Fitting a minibinder to a GST N-terminal domain-containing protein

A site that mixes exposed hydrophobic side chains with charged ones poses a double problem: a binder has to cover the greasy patches without stripping water from charges it cannot pair. This site, on a GST N-terminal domain-containing protein from Peronosporaceae, placed phenylalanine, methionine and proline among lysines and acidic residues.

The target sequence: MSTPAPLPQLYIYDHCPFCCRARVALGLKQVKYDVLFLANHDEATPIALVGSKQAPILVPVGEKPFPESWDIVSYVDTHYGGAPILKEASGREDLGKWIDTAMPLLVTLYLPRFHAAPLPEFTLRESRDYFKAKKEKSFGSFSDNIAKSPELVAQVNQLLLQLEPMLHSNHSVNAELSYDDLDLFGRLRGLTLVKGVEWPAKVRAFLEFFSEAGDVPLYDNVVKI

The starting minibinder, 63 residues long: RLPEAAYRLLLRLIDRASSFSEREKAEARAELERRRDAYSEHLFGSRKEPGPALNRIVRDALH

Predicted starting complex, target first:
């Protein structure tokens, strides 16, 4: 019986937008790797790996673990799958302003829904309780935020209409594949848990493209709330 | 110019940043006021360089 060849390991939470950056990069470079879902309340494992509680964490074959999603993306792009394929973030002012306007709404909508969703990081009750306690301190009551959802969804739908013409194509923010694509995908994916979100065609196509390319499922099969 | 909802969220994140020192929080408030009138970089999900206290507080809250 032969020993299986070792693979890079990626420690993540499924819901995490930063983890999505790493997953999409690995998918785009067609890297075979092991996904290891952390329990959301597990501090010991990430601390043992990188000295702090954070995700994503990459463990390349034969190398030390390291964190920071953009460092991981850069490493993956330059060390796997041939020549680098990702351009650096564009610095576009219009995109930056859109993100800064949208993020308070996005976070308010998706954090309570991550908590409620059947995600691997929340298999244990302790992880659900840990996440709720931590996030409610910064972002407010999950039940109150769900109660506000219809008003927030209306605003998000208007912002998505504004985002659509900012996309260069059905599969790219800019003319060339870039860090902006991975960034935007990670920010938008959680909205697929939210009832009443109306996806402009180009934005939906963008999500589907990177979901397929990165092997990062959208939440279409989860009950929306 | 920084949208009002983003400004209010950032103030709340600074106020709730209990793992940061009062000096770091004061630096973050000062930086937030500078950026309110002159947007110059992403506040949410910025590049990894250590950056000002404001960016570190935002990253920690989102983490």
């Amino acid at each position: 019986m032969s020993t299986p060849a070792p693979l890079p390991q990626l420690y993540i939470y499924d819901h995490c937008p930063f983890c999505c950056r790493a997953r999409v990069a690995l998918g785009l470079k067609q890297v075979k790797y092991d996904v290891l879902f952390l329990a959301n309340h597990d501090e010991a494992t990430p601390i043992a790996l990188v000295g702090s509680k954070q995700a994503p964490i990459l463990v390349p074959v034969g190398e030390k673990p390291f964190p920071e999603s953009w460092d991981i993306v850069s490493y993956v792009d330059t060390h796997y799958g041939g020549a680098p394929i990702l351009k650096e973030a564009s610095g576009r002012e219009d995109l930056g302003k859109w993100i800064d306007t949208a993020m308070p709404l996005l976070v308010t909508l998706y954090l309570p829904r991550f908590h409620a969703a059947p995600l691997p990081e929340f298999t244990l009750r302790e992880s659900r309780d840990y996440f709720k306690a931590k996030k409610e301190k910064s972002f407010g009551s999950f039940s109150d935020n769900i109660a506000k959802s219809p008003e927030l969804v209306a605003q998000v739908n208007q912002l998505l209409l504004q985002l659509e013409p900012m996309l260069h194509s059905n599969h790219s923010v800019n003319a060339e594949l870039s860090y902006d694509d991975l960034d935007l995908f990670g920010r938008l994916r959680g909205l697929t848990l939210v009832k009443g979100v109306e996806w402009p065609a180009k934005v939906r196509a963008f999500l589907e493209f990177f979901s397929e390319a990165g092997d990062v499922p959208l939440y279409d099969n989860v009950v929306k709330i | 110019r920084l949208p009002e909802a983003a400004y209010r969220l950032l103030l709340r994140l600074i106020d709730r940043a209990s793992s940061f020192s009062e000096r770091e929080k004061a630096e973050a408030r000062a930086e937030l006021e500078r950026r309110r009138d002159a947007y110059s970089e992403h506040l949410f999900g910025s590049r990894k360089e250590p950056g000002p206290a404001l960016n570190r507080i935002v990253r920690d809250a989102l983490h």

The binder's helix 1 lay against target P104, S138 and F139, a long loop ran past target D100, and helix 3 reached target F18 and K135. All structures and effects came from computation, and none was measured. Each step applied one or more swaps to the running best, the most favored binder up to that point.

Step 1 combined L9→M in helix 1, R59→K and A61→I in helix 3, and H63→D at the C-terminus. The modelled interaction got weaker. L9 and A61 had rested on target F139, R59 had paired with target E68, and H63 had met target Q54 and A55. The variant could not be placed reliably, so the cause remained open.

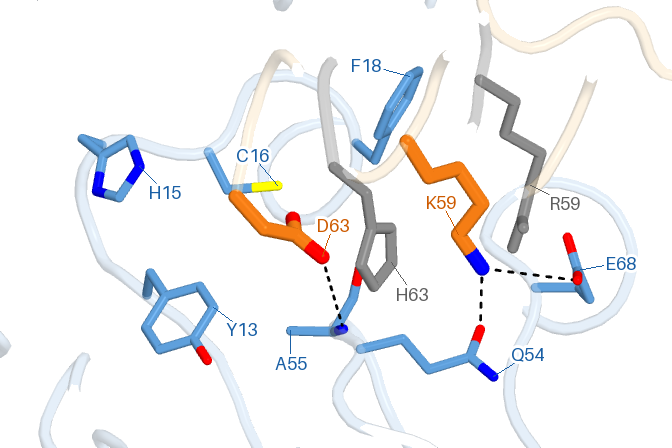
H63→D and R59→K near target F18, Q54, A55 and E68, with old side chains gray, new ones orange and target residues blue. Only one of the repeated predictions is pictured each time, with dashes for its possible hydrogen bonds; the description keeps to bonds found in a majority of the models.

Step 2 made L2→K, R16→I and H42→W, and the predicted effect was strongly negative. L2 had touched target D100, and R16 had hydrogen-bonded to the backbone of target K137. Loop residue H42 had lain against target G96 and I99, where tryptophan may have been too bulky, though no trustworthy model emerged to check this.

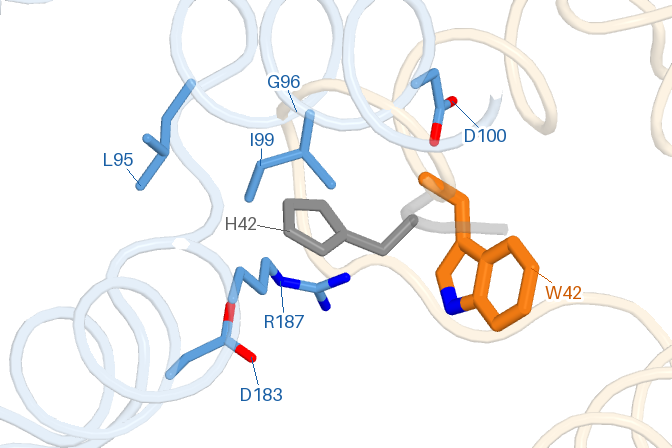
H42→W laid onto the earlier pose, near target G96, I99 and D100.

In step 3, a variant with R16→H, F44→A and R59→K was predicted to bind worse. Its placement was uncertain. Alanine removed a loop ring that had covered target D100 and M103, a plausible cost that could not be separated from the other swaps.

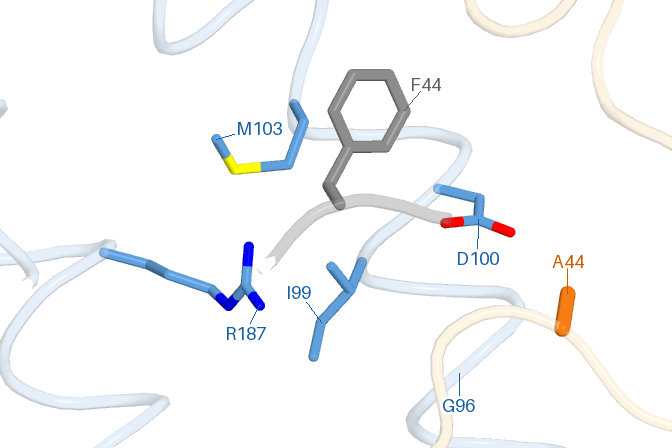
F44→A laid onto the earlier pose, near target D100, M103 and R187.

Step 4 brought P3→H, A5→W and A61→Q, which the calculation strongly disfavored. P3 had leaned on target T101, A5 had grazed target P104, and A61 had sat against target F139. Every replacement was larger, so crowding was possible, but no dependable complex was obtained.

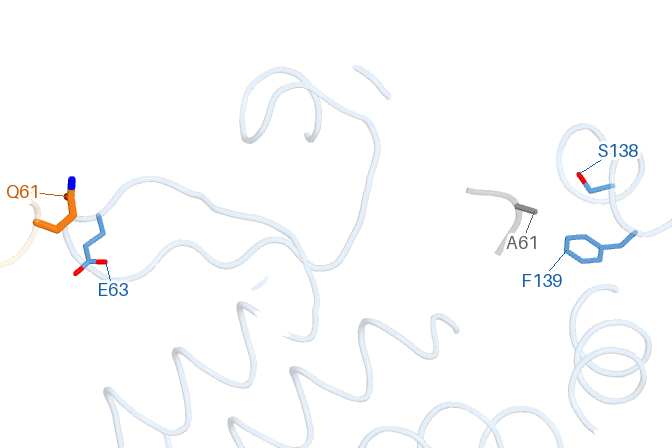
A61→Q laid onto the earlier pose, near target S138 and F139.

With L9→Q, L43→Y, F44→L and A61→E in step 5, the modelled interaction became much weaker. The binding geometry was unresolved. Polar groups replaced L9 and A61, both nonpolar partners of target F139, and probably suited that ring poorly.

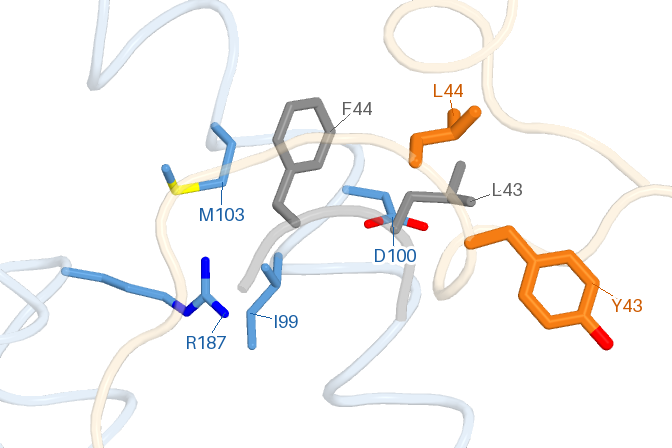
L43→Y and F44→L laid onto the earlier pose, near target D100 and M103.

Step 6 made the single swap H63→S. This design was predicted to bind far better and became the running best. Histidine had contacted target Q54 and the backbone of target A55; serine instead used its backbone to hydrogen-bond to target K135, as L62 had done before. Elsewhere, binder R59 settled against target F18 and binder S46 gained a backbone hydrogen bond to target W70. A smaller terminal residue apparently let the binder reseat.

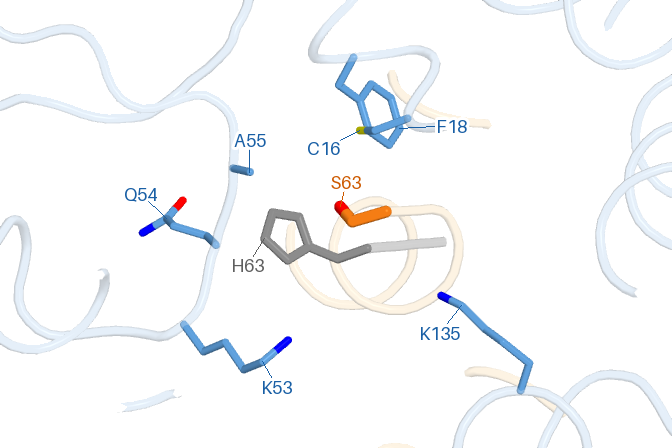
H63→S near target F18, Q54, A55 and K135.

Step 7 introduced P3→Y, R12→L and Y39→E, with a negative predicted effect. In helix 1, leucine could not reproduce the hydrogen bonds from R12 to the target backbone at K137 and S138. In the loop, Y39 had spread over target E93, G96 and K97, whereas glutamate only brushed the like-charged E93. The new Y3 hardly reached the target.

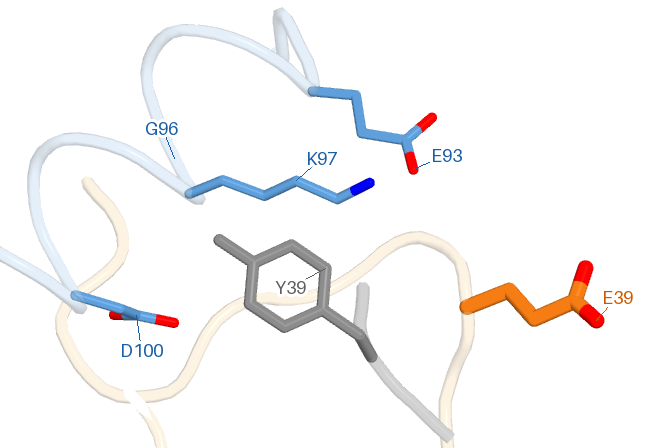
Y39→E near target E93, G96, K97 and D100.

Step 8, comprising H42→Q, P50→N and S63→L, was disfavored by the calculation. Q42 kept the old contacts with target G96 and I99, and N50 only skimmed target E68. L63 lay on target F18 and Q54 but lost the hydrogen bond to target K135, consistent with a preference for a small terminal residue.

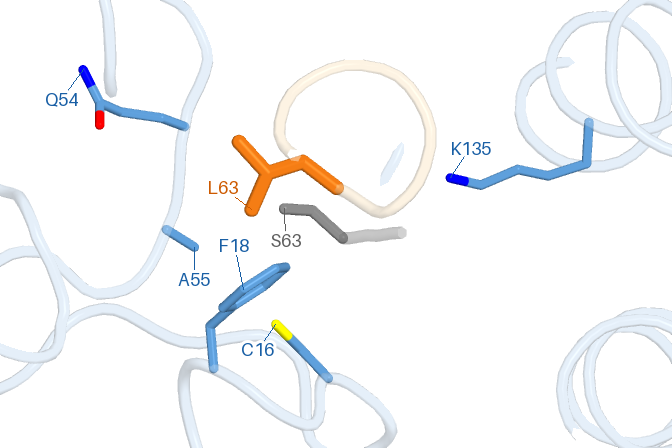
S63→L near target F18, Q54 and K135.

The loop swap S40→G in step 9 left predicted binding about the same and was not kept. Neither residue held a steady contact with the target, and nearby gains and losses seemed to cancel.

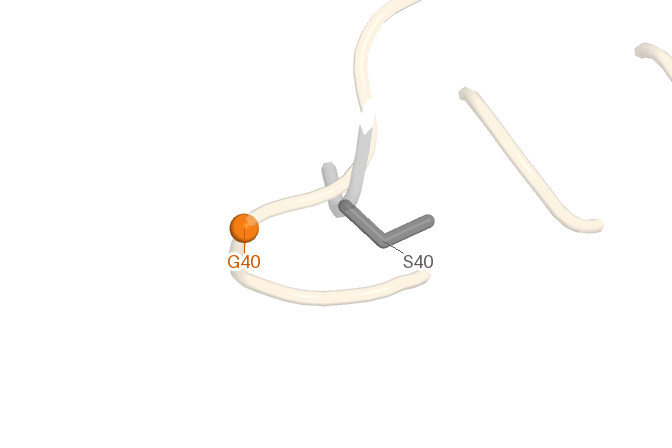
S40→G, with no target residue close enough to be drawn.

In step 10, H42→S also had an essentially neutral predicted effect and was set aside. Serine stayed against target G96 and I99 and added a hydrogen bond to target D100. Such a bond need not pay, because both partners give up water to form it.

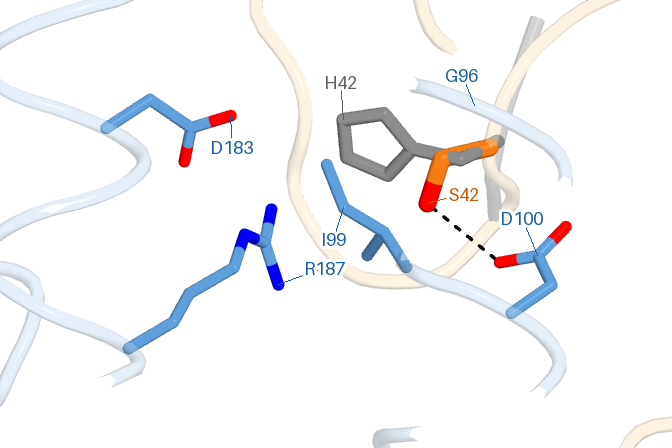
H42→S near target G96, I99 and D100.

Step 11 joined L13→I, S40→G, H42→S and L43→H. The modelled interaction got stronger, and all four were carried forward. I13 stayed on target F139, while S42 hydrogen-bonded to target D100. H43 kept leucine's backbone bond to that aspartate, lay against it and added another hydrogen bond. Since the swaps at 40 and 42 had been neutral alone, the gain presumably involved H43, I13 or the combination.

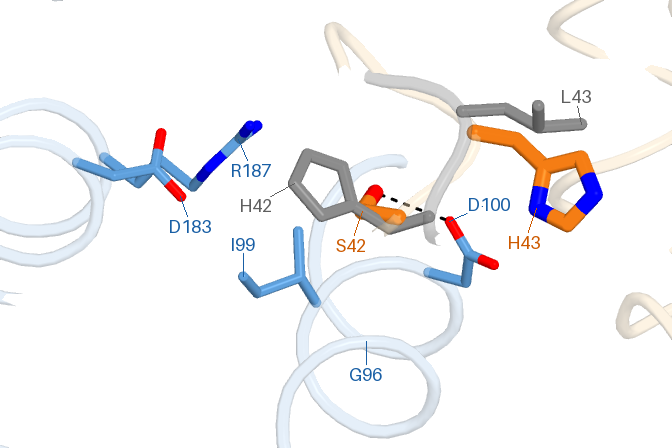
H42→S and L43→H near target I99, D100 and R187.

Step 12 tested L2→F near the N-terminus, and the variant was predicted to bind worse. Leucine had fitted against target D100, which the ring scarcely touched, and binder R12 lost its hydrogen bond to the backbone of target K137. The flat, rigid ring seemed the poorer shape here.

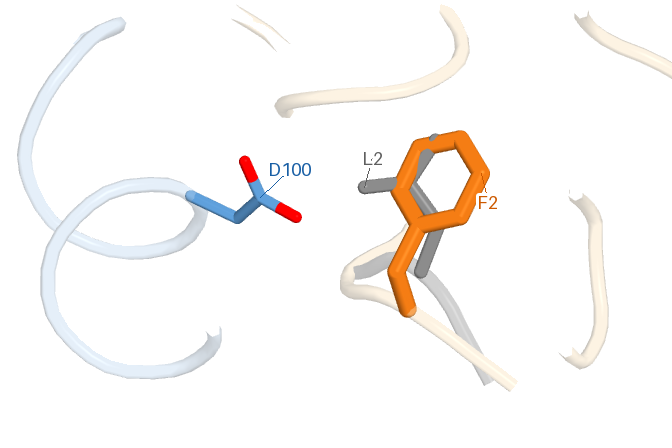
L2→F near target D100.

In step 13, I13→M, F44→L, K48→G and R59→K made the modelled interaction much weaker. M13 still met target F139, K59 still paired with target E68, and G48 traded target E88 for a backbone bond to target D71. L44, however, lost the ring's hold on target D100, M103 and P104, and loop hydrogen bonds to target D100 and R187 disappeared. This suggested, without isolating it, that the ring had anchored the loop.

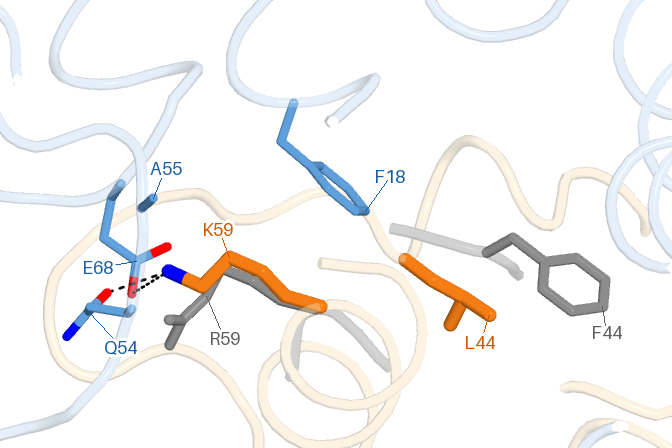
F44→L and R59→K, with the old binder laid onto the new pose and target F18, Q54 and E68 drawn.

Step 14 made R16→N, S18→D and G51→H. The calculation favored the set, which became the running best. N16 in helix 1 kept arginine's contacts with target K137 and added a hydrogen bond to target S138. In the adjoining loop, D18 formed a salt bridge with target K137, where serine had held no lasting contact. H51 found no steady partner, making the other two the likelier contributors.

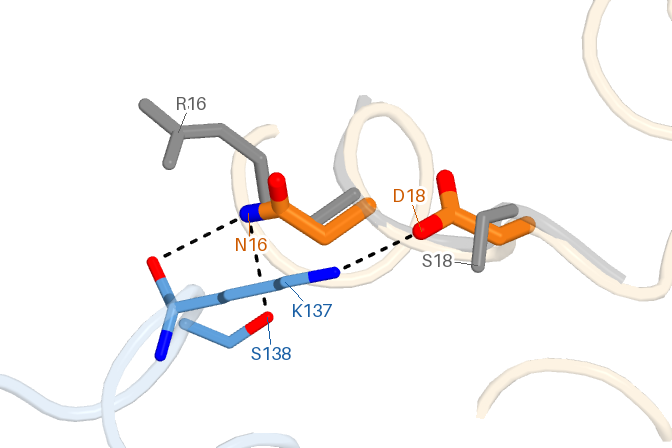
R16→N and S18→D near target K137 and S138.

After Y39→L, F44→Y and R59→M in step 15, predicted binding was about level, so the running best stood. L39 kept target E93 but lost target K97. Y44 retained target M103 and the backbone bond to target R187, suggesting that another aromatic ring could serve. M59 stayed on target F18 without the salt bridge to target E68, a loss that new contacts elsewhere may have offset.

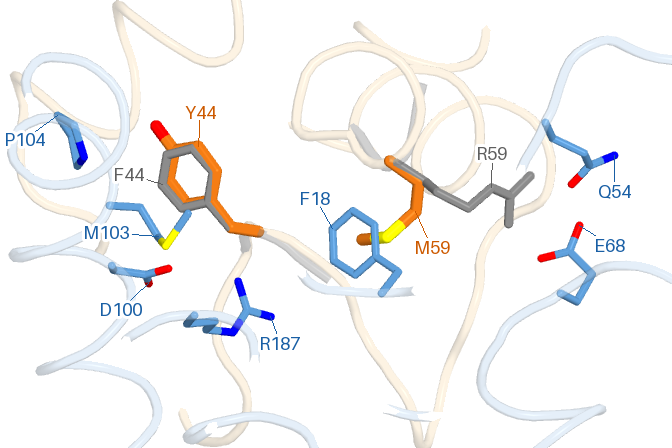
F44→Y and R59→M near target F18, E68, M103 and R187.

Step 16 combined E41→M, F44→N, D60→L and A61→G, and the predicted effect was strongly negative. E41 had been marginal, but the other swaps removed the loop's ring, a salt bridge to target K134 and a methyl group beside target F139. Without a credible bound structure, their shares could not be judged.

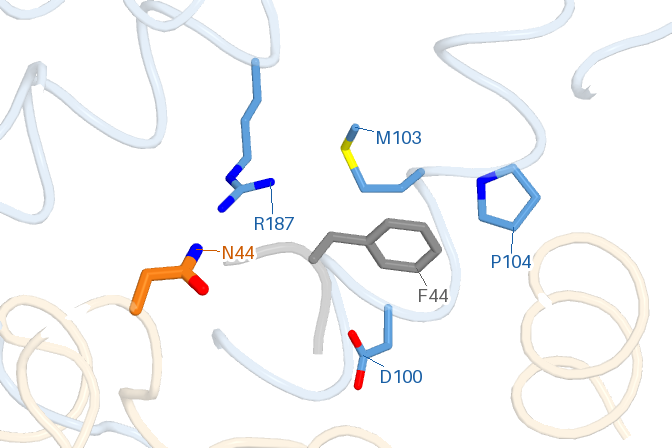
F44→N laid onto the earlier pose, near target D100, M103 and P104.

The best design overall came from step 14 and was predicted to bind far better than the start. It carried L13→I, R16→N, S18→D, S40→G, H42→S, L43→H, G51→H and H63→S.

Its sequence: RLPEAAYRLLLRIIDNADSFSEREKAEARAELERRRDAYGESHFGSRKEPHPALNRIVRDALS

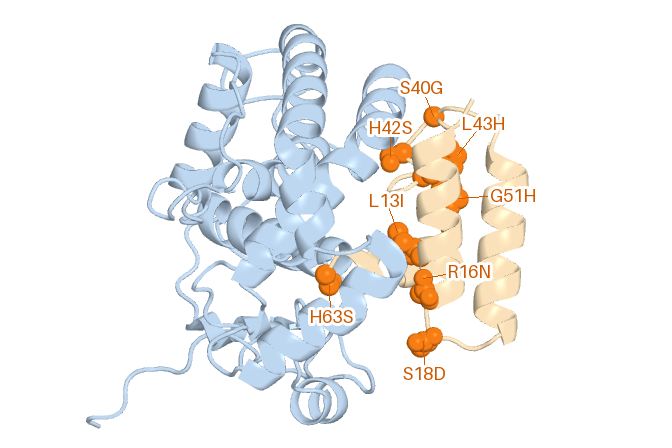
The whole final complex, with the target pale blue, the binder pale orange and side chains that differ from the start as orange spheres.

The predictions favored nonpolar side chains at binder positions 9, 13, 61 and 62 around target F139, and an aromatic ring at 44 over target M103. Around these, the favored design offered polar partners: S42 and H43 for target D100, and N16 and D18 for target K137, although these were improvements only within groups of swaps. Binder R47, R59 and D60 paired with target E88, E68 and K134 respectively, though the charge at 59 appeared dispensable.

The clearest single preferences were serine over histidine at binder position 63 and leucine over phenylalanine at 2. Every variant that lost the aromatic ring at 44 or replaced alanine at 61 was disfavored. Those swaps always came with others, but they were the ones the predictions most consistently argued against.